# Walking through a minibinder for a bacterial tyrosine kinase

The target is a non-specific protein-tyrosine kinase from Fictibacillus, and the sequence shown may be only one domain of it. Enzymes of this class transfer phosphate from ATP to tyrosine side chains.

Target sequence: MFKVSDSFNKGVLLAGPSAESFRMMYANLQRKLEMNGNLLMLTSPSDQLDHSLLTAKLAVCFAEQGKNTLLVDANIRNPFLHQLMGIHNTKGLSDVLTKEQSTKLYARVADLDHLSLLPAGPSVPNLTEVWSSERLKKWTEELRSNYDVVIFDAPPLLKVSDPQLLADYCDGVLLVIKEKQTKREQLYAAKKLLQQAENDILGVIYQT

The binder is a minibinder of 79 residues, and every round begins from it or from a descendant of it.

Starting design: SSKFLKVGNIAAEFDGDKVTITNENGQKIELDAKASKNASEKFQKALDALKKGDDKSFEEAEKIFRELLKIFEEALAKN

Modelled complex:
Amino acid sequence: MFKVSDSFNKGVLLAGPSAESFRMMYANLQRKLEMNGNLLMLTSPSDQLDHSLLTAKLAVCFAEQGKNTLLVDANIRNPFLHQLMGIHNTKGLSDVLTKEQSTKLYARVADLDHLSLLPAGPSVPNLTEVWSSERLKKWTEELRSNYDVVIFDAPPLLKVSDPQLLADYCDGVLLVIKEKQTKREQLYAAKKLLQQAENDILGVIYQT
Amino acid sequence: SSKFLKVGNIAAEFDGDKVTITNENGQKIELDAKASKNASEKFQKALDALKKGDDKSFEEAEKIFRELLKIFEEALAKN
């Protein structure tokens, strides 16, 4: 069990004042997930701490409302949520995928009721081979059965199919864009995601 | 189905032509029907521009997001 409040107090999490606009976003997402399914992916063309902060904060909001919530670090190539939450990344999603074992063996239970974290886990040499449609389908069905909400923290990857394959099994996608800091390569990633997941885009967060 | 936009510290929910906005301090208003339709059409145009994905279309989408922010700020300031 890990402490959520200690993770948010380490100064890596730049929490501003409580924002009612964030609460409105949460309420909208809750309604859509109850109608459409329970797997949500947050993604961004830019690799920024605020994206992972938003993902983590949203997971805490669902858990505080009594939803059994799994927060997943889906960025196995450049993992971050374990640092944000103040835990080790010695086991996680990479083990679930390579060993084909239950997610519950690797998920870390938080001291906040209803919240668990699946860290990315260590890098493995066969990662691209284990991201298959059959394996992802089986894994995501396990997640649907065991959790009320699953939230993936995933950057878009322009030249690899890992996050785009995962997006096909998610019930909603949030796109985070930061003004004047999105590079041309990251614009192409946003285009590709929007074309792939058109009906699953629930909204946009445009950071000024 | 509805979509949302968070731009700066303002959140907007687009539910058909109905638009509700909320700032960081909890001030919440529903735009009138004409303003809601205009904002909804602008947001859809921004999404369509992002889907085109060339530099000109992305610049248009960013311009639209900044226009929406200004529209929302002005609406909140009148209340």

Each effect reported here rests on how a structure prediction model scores the interface; the structures are computed too, and nothing is measured.

The site poses a mixed chemical problem. In its middle lies a target strand, G203 to Y206, whose backbone can pair with a strand from a partner. On one side is a target helix carrying M24, M25, N28, L29, R31 and K32, which offers greasy surface next to positive charge. On the other is a helix running from R184 to N199, where L187 and L194 sit among K191, E198 and other polar residues. A binder has to satisfy backbone, oil and charge at once.

The starting design lays its first strand along the target strand, with F4 reaching toward the first target helix. Its two helices cover the rest: L50 and K51 on helix 1, and D55, F58, E62, F65 and R66 on helix 2. In each round, one or two replacements are made in the current lead, and the result is compared with that lead.

**Round 1.** Upon K6->N, the complex with the target is predicted to form about as readily as before, so the current lead stays. K6 is in the binder's first strand, where its backbone pairs with the target's V204 and Y206 and its side chain lies against I205. N6 keeps all of that and also touches the target's P17 and M25. One polar side chain stands in for another, and the shared backbone pairing may be what matters most here.

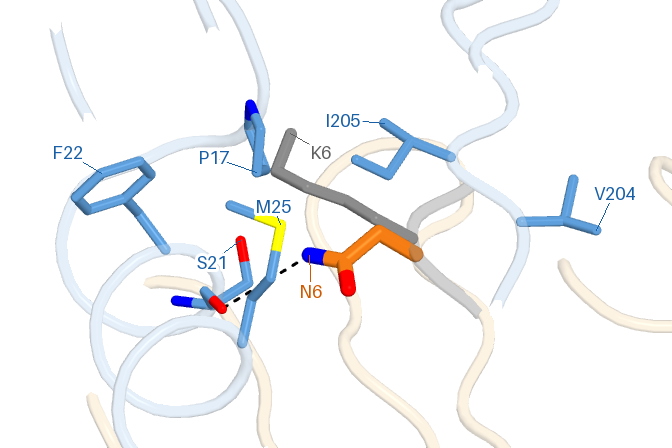
Close-up of K6->N, with the old side chain in gray, the new one in orange and target residues, including P17, M25 and I205, in blue. These views use one predicted model apiece and draw its polar contacts as dashes; the text counts only contacts that most of the models share.

**Round 2.** I'd call V7->L a loser for binding the target, as far as the prediction goes, and it is not kept. V7 is the next residue along the same binder strand, and its side chain rests against the target's Y206. L7 rests against Y206 as well. Leucine is larger than valine and just as greasy, but the contacts look alike and do not explain the loss.

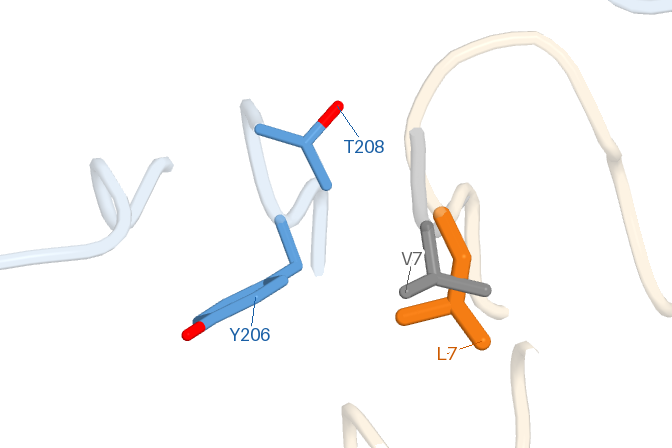
Close-up of V7->L beside the target's Y206 and T208.

**Round 3.** Carrying F58->L, the binder forms an interaction with the target that is predicted to be weaker than that of the current lead, which therefore stands. F58, on helix 2, touches the target's I177, T182 and L187. L58 keeps only L187, and the hydrogen bond between the binder's E62 and the target's Y206 also disappears. A likely reason is size: leucine is smaller than phenylalanine and covers less of this greasy patch.

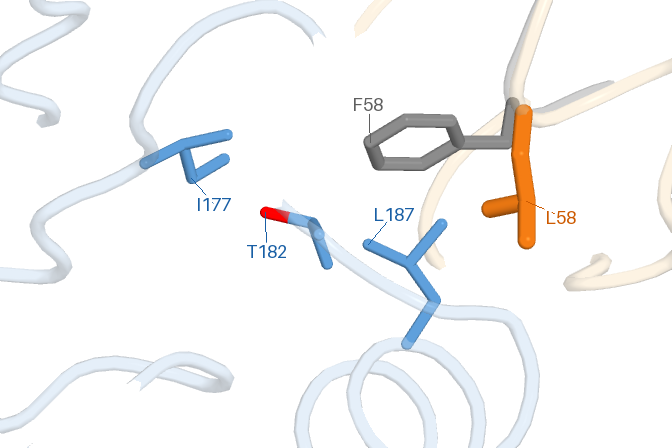
Close-up of F58->L, with the target's I177, T182 and L187.

**Round 4.** What L69->I produces, where the target is concerned, is essentially unaltered binding, by prediction, and the lead does not change. L69 sits far along helix 2, at the rim of the interface, and only grazes the target's T208. I69 does the same. The two side chains are isomers, equal in size and greasiness, so a small effect at so slight a contact is unsurprising.

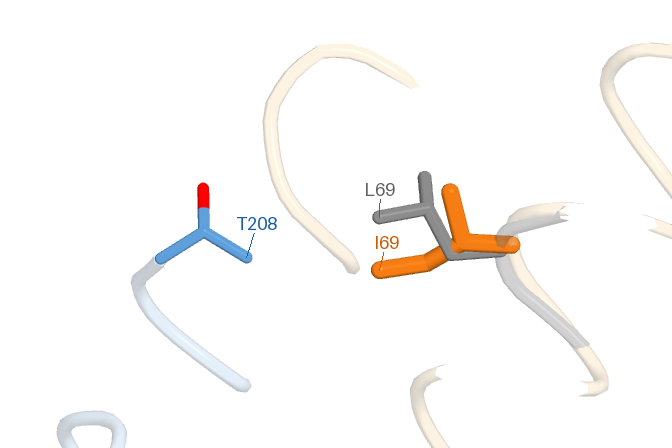
Close-up of L69->I near the target's T208.

**Round 5.** Upon G53->E, the complex with the target is predicted to form less readily, and the replacement is dropped. G53 is in the loop between the binder's two helices, just within reach of the target's K191. E53 brings a negative charge toward that lysine, yet the model shows no salt bridge, only light contact with Y188 and K191. The binder's R66 even gains a hydrogen bond to the target's Y206, so the contacts do not account for the loss.

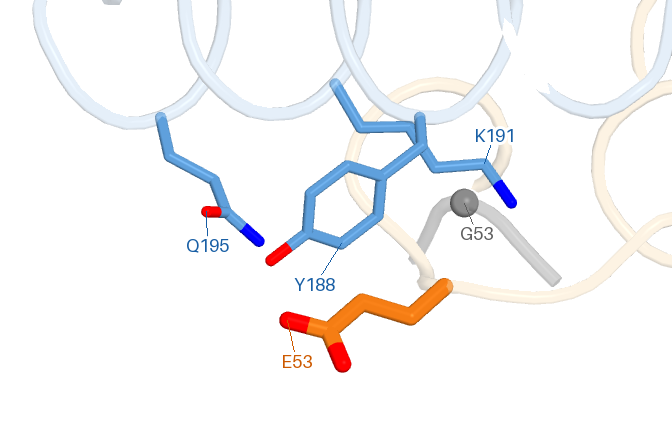
Close-up of G53->E, with the target's Y188, K191 and Q195.

**Round 6.** I'd call D55->E a winner for binding the target, on the model's evidence, and it becomes the current lead. D55 opens helix 2 and forms a salt bridge with the target's R184. E55 forms the same salt bridge, so the list of contacts does not change. Glutamate carries the same charge on a longer side chain, and that extra reach may suit R184 better.

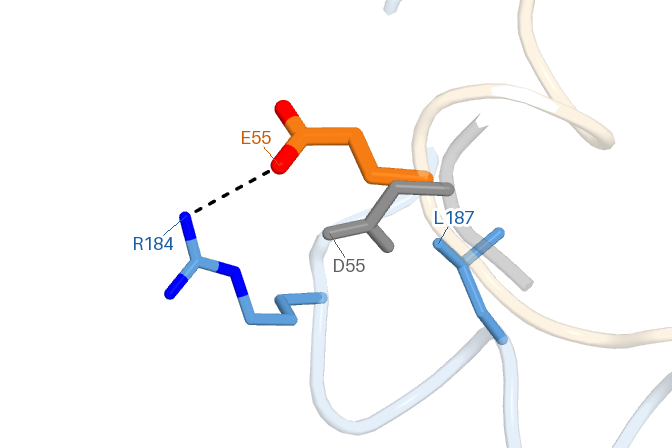
Close-up of D55->E, with the target's R184 and L187.

**Round 7.** Carrying L50->F and F58->M, the binder forms an interaction with the target that is predicted to be weaker than that of the current lead, so neither is kept. On helix 1, F50 touches the target's I177 and L194, just as L50 does. On helix 2, M58 holds on to L187 but loses I177 and T182, and E62's hydrogen bond to the target's Y206 goes too. The lost contacts at 58 may contribute, but the pair was tried together and the blame cannot be divided.

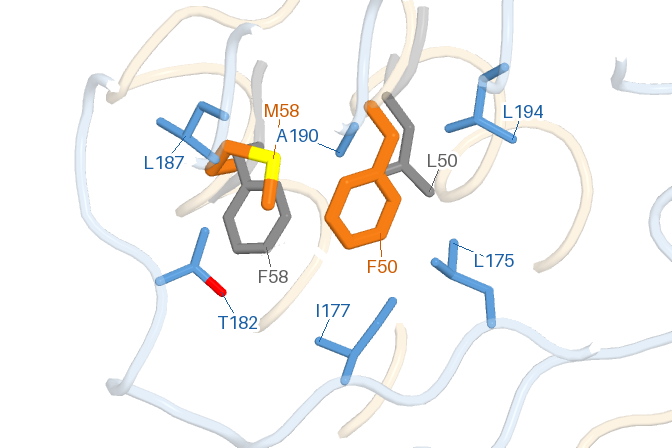
Close-up of L50->F and F58->M, with target residues including I177, T182, L187 and L194.

**Round 8.** What A11->V produces, where the target is concerned, is tighter binding, according to the prediction, and V11 joins E55 in the current lead. Position 11 is on the binder's second strand, facing the first target helix. In the lead up to this point, A11 has no steady contact with the target; V11 rests against the target's S21. The larger greasy side chain probably fills space that alanine leaves open.

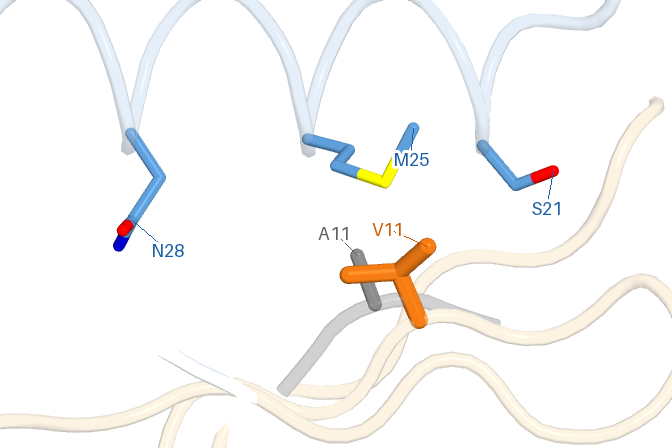
Close-up of A11->V, with the target's S21, M25 and N28.

**Round 9.** Upon F58->L, now tried in the newer lead, the complex with the target is predicted to form about as readily, and F58 stays. L58 keeps the target's T182 and L187 this time and gives up only I177. Elsewhere, the binder's E62 and R66 lose their hydrogen bonds to the target's Y206, while E62 gains contact with E179. The cost of a smaller side chain here seems to depend on the rest of the binder.

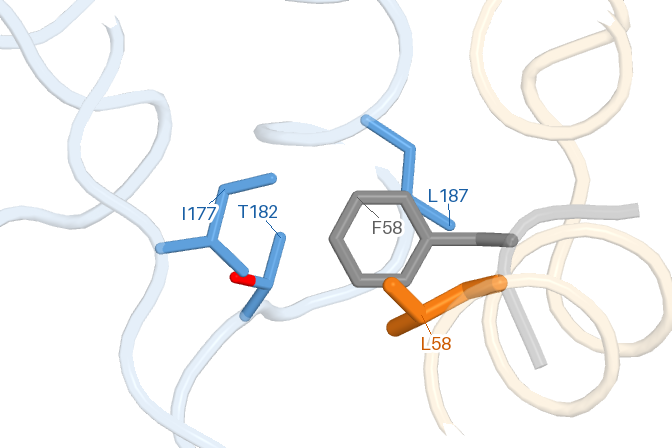
Close-up of F58->L in the newer lead, with the target's I177, T182 and L187.

**Round 10.** I'd call R66->K neutral for binding the target, by prediction, and the lead is unchanged. R66, on helix 2, forms a salt bridge with the target's E179 and a hydrogen bond to Y206. K66 keeps the salt bridge but not the hydrogen bond, and it sits near the like charge of the target's K180. Keeping the positive charge opposite E179 is probably what holds the result level.

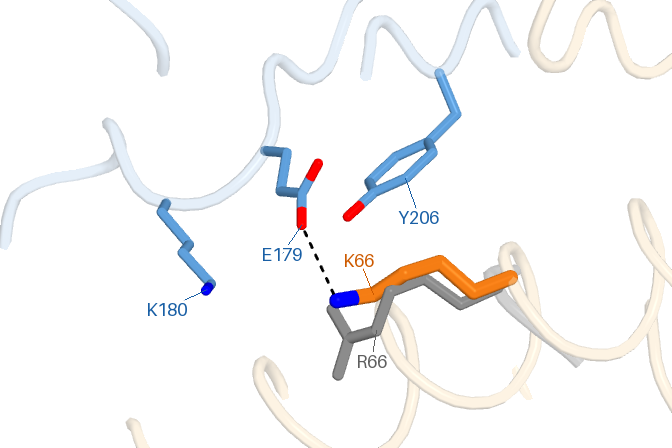
Close-up of R66->K, with the target's E179, K180 and Y206.

**Round 11.** Carrying G53->L and F58->Y, the binder forms an interaction with the target that is predicted to be much weaker than that of the current lead, and both are discarded. L53, in the loop between the helices, gains contact with the target's A190, K191 and L194, and Y58 touches the same three residues as F58. But the binder's L50 loses L194, and K3 and Q44 lose hydrogen bonds to E198. The new leucine may be displacing older contacts, though the pair cannot be separated.

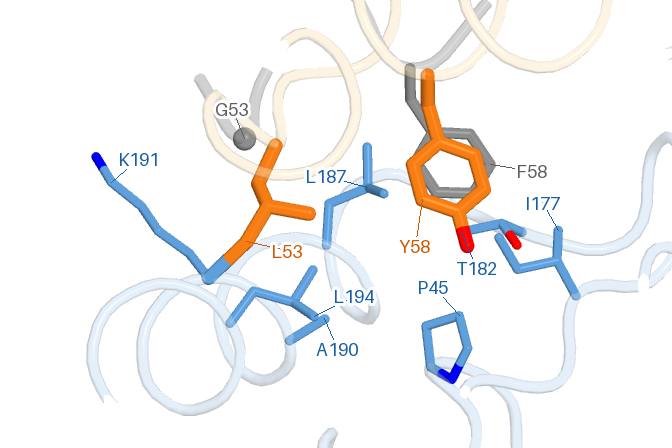
Close-up of G53->L and F58->Y, with target residues including I177, L187, K191 and L194.

**Round 12.** What K6->T and V11->I produce, where the target is concerned, is tighter binding, by the model's estimate, and both enter the current lead. T6 keeps the backbone pairing with the target's V204 and Y206, and touches P17 and M25. On the second strand, I11 reaches M24 and M25 as well as S21. The larger greasy side chain at 11 plausibly helps against the two methionines, but the gain belongs to the pair, since neither replacement was tried alone.

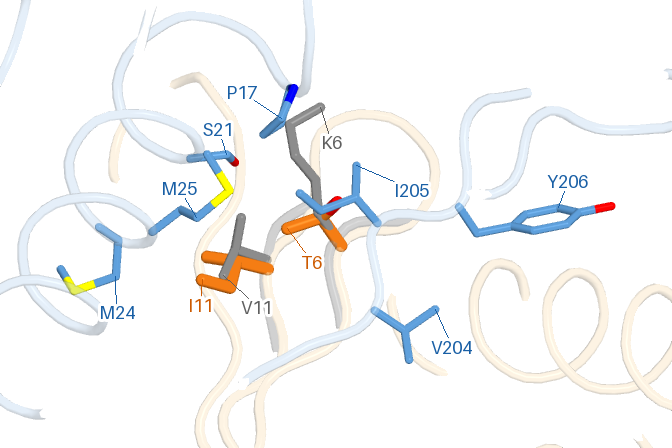
Close-up of K6->T and V11->I, with target residues including P17, S21, M24 and M25.

**Round 13.** Upon F4->Y and D54->M, the complex with the target is predicted to form far less readily, and the lead stands. F4, on the first strand, is surrounded by the target's M25, N28, L29, L174, L202 and G203, while D54, in the loop, only brushes L187. The model no longer places the binder dependably, so there are no new contacts to read. Tyrosine's added hydroxyl may fit poorly in so greasy a pocket, but D54->M could share the blame.

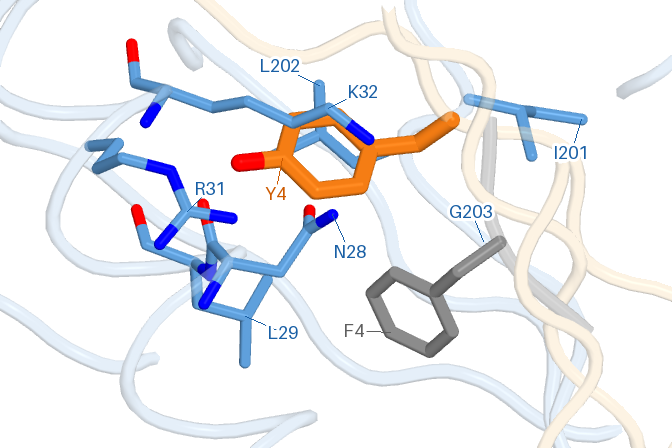
Close-up of F4->Y laid onto the earlier design's pose, with target residues including N28, L29, L202 and G203.

**Round 14.** I'd call L5->Q with E62->W a clear loser for binding the target, in the model's view, and neither is kept. L5, on the first strand, rests against the target's V204. E62, on helix 2, hydrogen-bonds to Y206 and to the backbone of K180. Again the prediction settles on no reliable arrangement. The pair swaps a greasy side chain for a polar one and an acid for a bulky aromatic; either could do the harm.

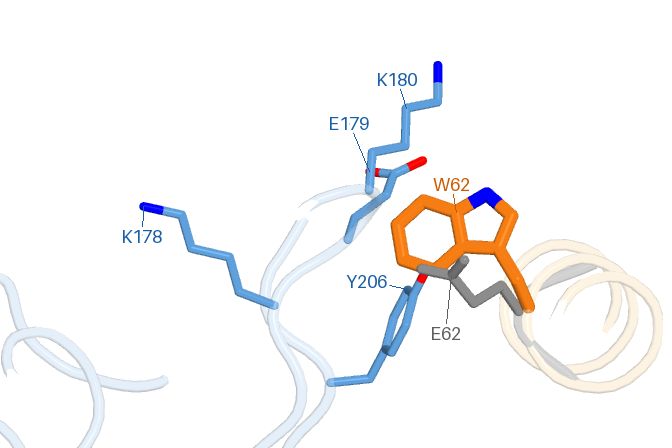
Close-up of E62->W laid onto the earlier design's pose, with the target's K178, E179, K180 and Y206.

**Round 15.** Carrying G8->D and F43->Y, the binder forms an interaction with the target that is predicted to be weaker than that of the current lead, which remains in place. D8, in the loop after the first strand, gains hydrogen bonds to the target's T208, and Y43, on helix 1, adds one to the backbone of V204. Meanwhile K3 loses its hydrogen bond to the backbone of I201, F4 loses N28, and N9 loses a hydrogen bond to S18. Those losses may outweigh the gains, but the pair leaves the cause open.

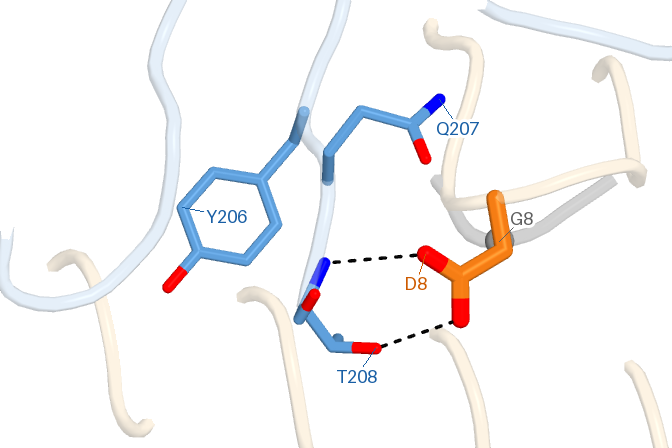
Close-up of G8->D, with the target's Y206, Q207 and T208.

**Round 16.** What F65->K produces, where the target is concerned, is much weaker binding, as predicted, and F65 stays. This helix 2 residue lies against the target's Y206. With K65, the model finds no trustworthy placement for the binder. The likely reason is that a charged, flexible side chain cannot replace an aromatic ring against another aromatic ring.

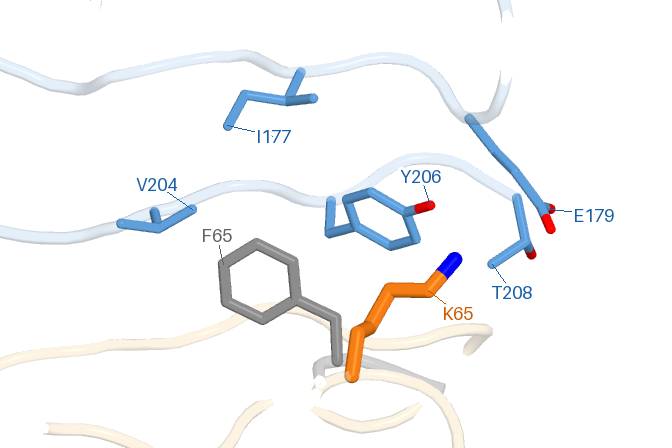
Close-up of F65->K laid onto the earlier design's pose, with target residues including I177, V204 and Y206.

**Round 17.** Upon K52->M, the complex with the target is predicted to form about as readily, and the lead is retained. K52, on helix 1, comes only marginally near the target's K191, and M52 comes no closer. Trading a positive charge for a neutral side chain probably matters little where there is so little contact.

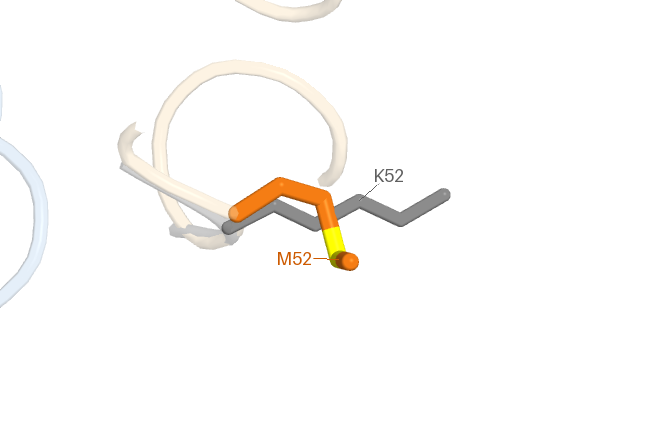
Close-up of K52->M, where no target residue is close enough to be drawn.

The best design overall is therefore the lead from round 12. It differs from the start by K6->T, A11->I (by way of valine) and D55->E, and it is predicted to bind far better than the start.

Final design: SSKFLTVGNIIAEFDGDKVTITNENGQKIELDAKASKNASEKFQKALDALKKGDEKSFEEAEKIFRELLKIFEEALAKN

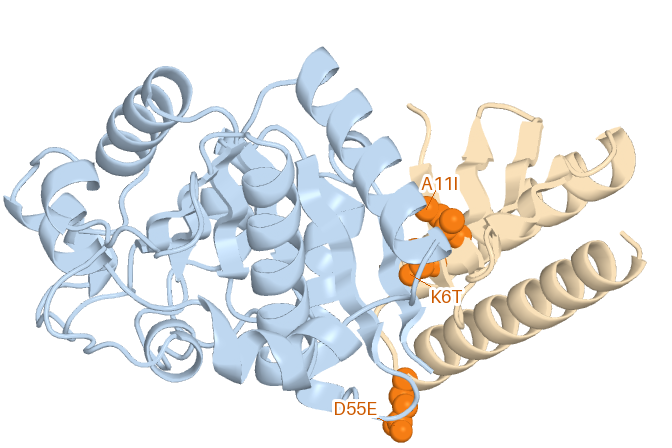
The whole final complex, with the target in pale blue, the binder in pale orange and the side chains that differ from the start shown as orange spheres.

**What this target wants from a binder**

The predictions favor a first strand that pairs with the target's strand from L202 to Y206, with F4 among the greasy residues around M25 and L29. Position 6 tolerates small polar side chains, as long as the backbone pairing holds. Position 7 does better with valine than with leucine. Position 11 wants greasy bulk facing S21, M24 and M25: valine improves on alanine, and isoleucine does well, though it was tried only alongside K6->T.

On helix 2, a negative charge at 55 suits the target's R184, with glutamate favored over aspartate. A positive charge at 66 suits E179, whether from arginine or lysine. Position 65 should stay aromatic against Y206, since lysine there is severely penalized. Phenylalanine at 58 is never bettered, although leucine comes level in one context.

What to avoid is less certain where replacements came in pairs. G53 is best left alone: glutamate hurts by itself, and leucine fails in company. Changes at F4, L5 and E62 appear only in pairs that fail badly, so caution is sensible there, but no single culprit is shown. Rim positions such as 52 and 69 offer little to gain from the swaps tried. More generally, a new contact is not enough if it costs the binder its established ones.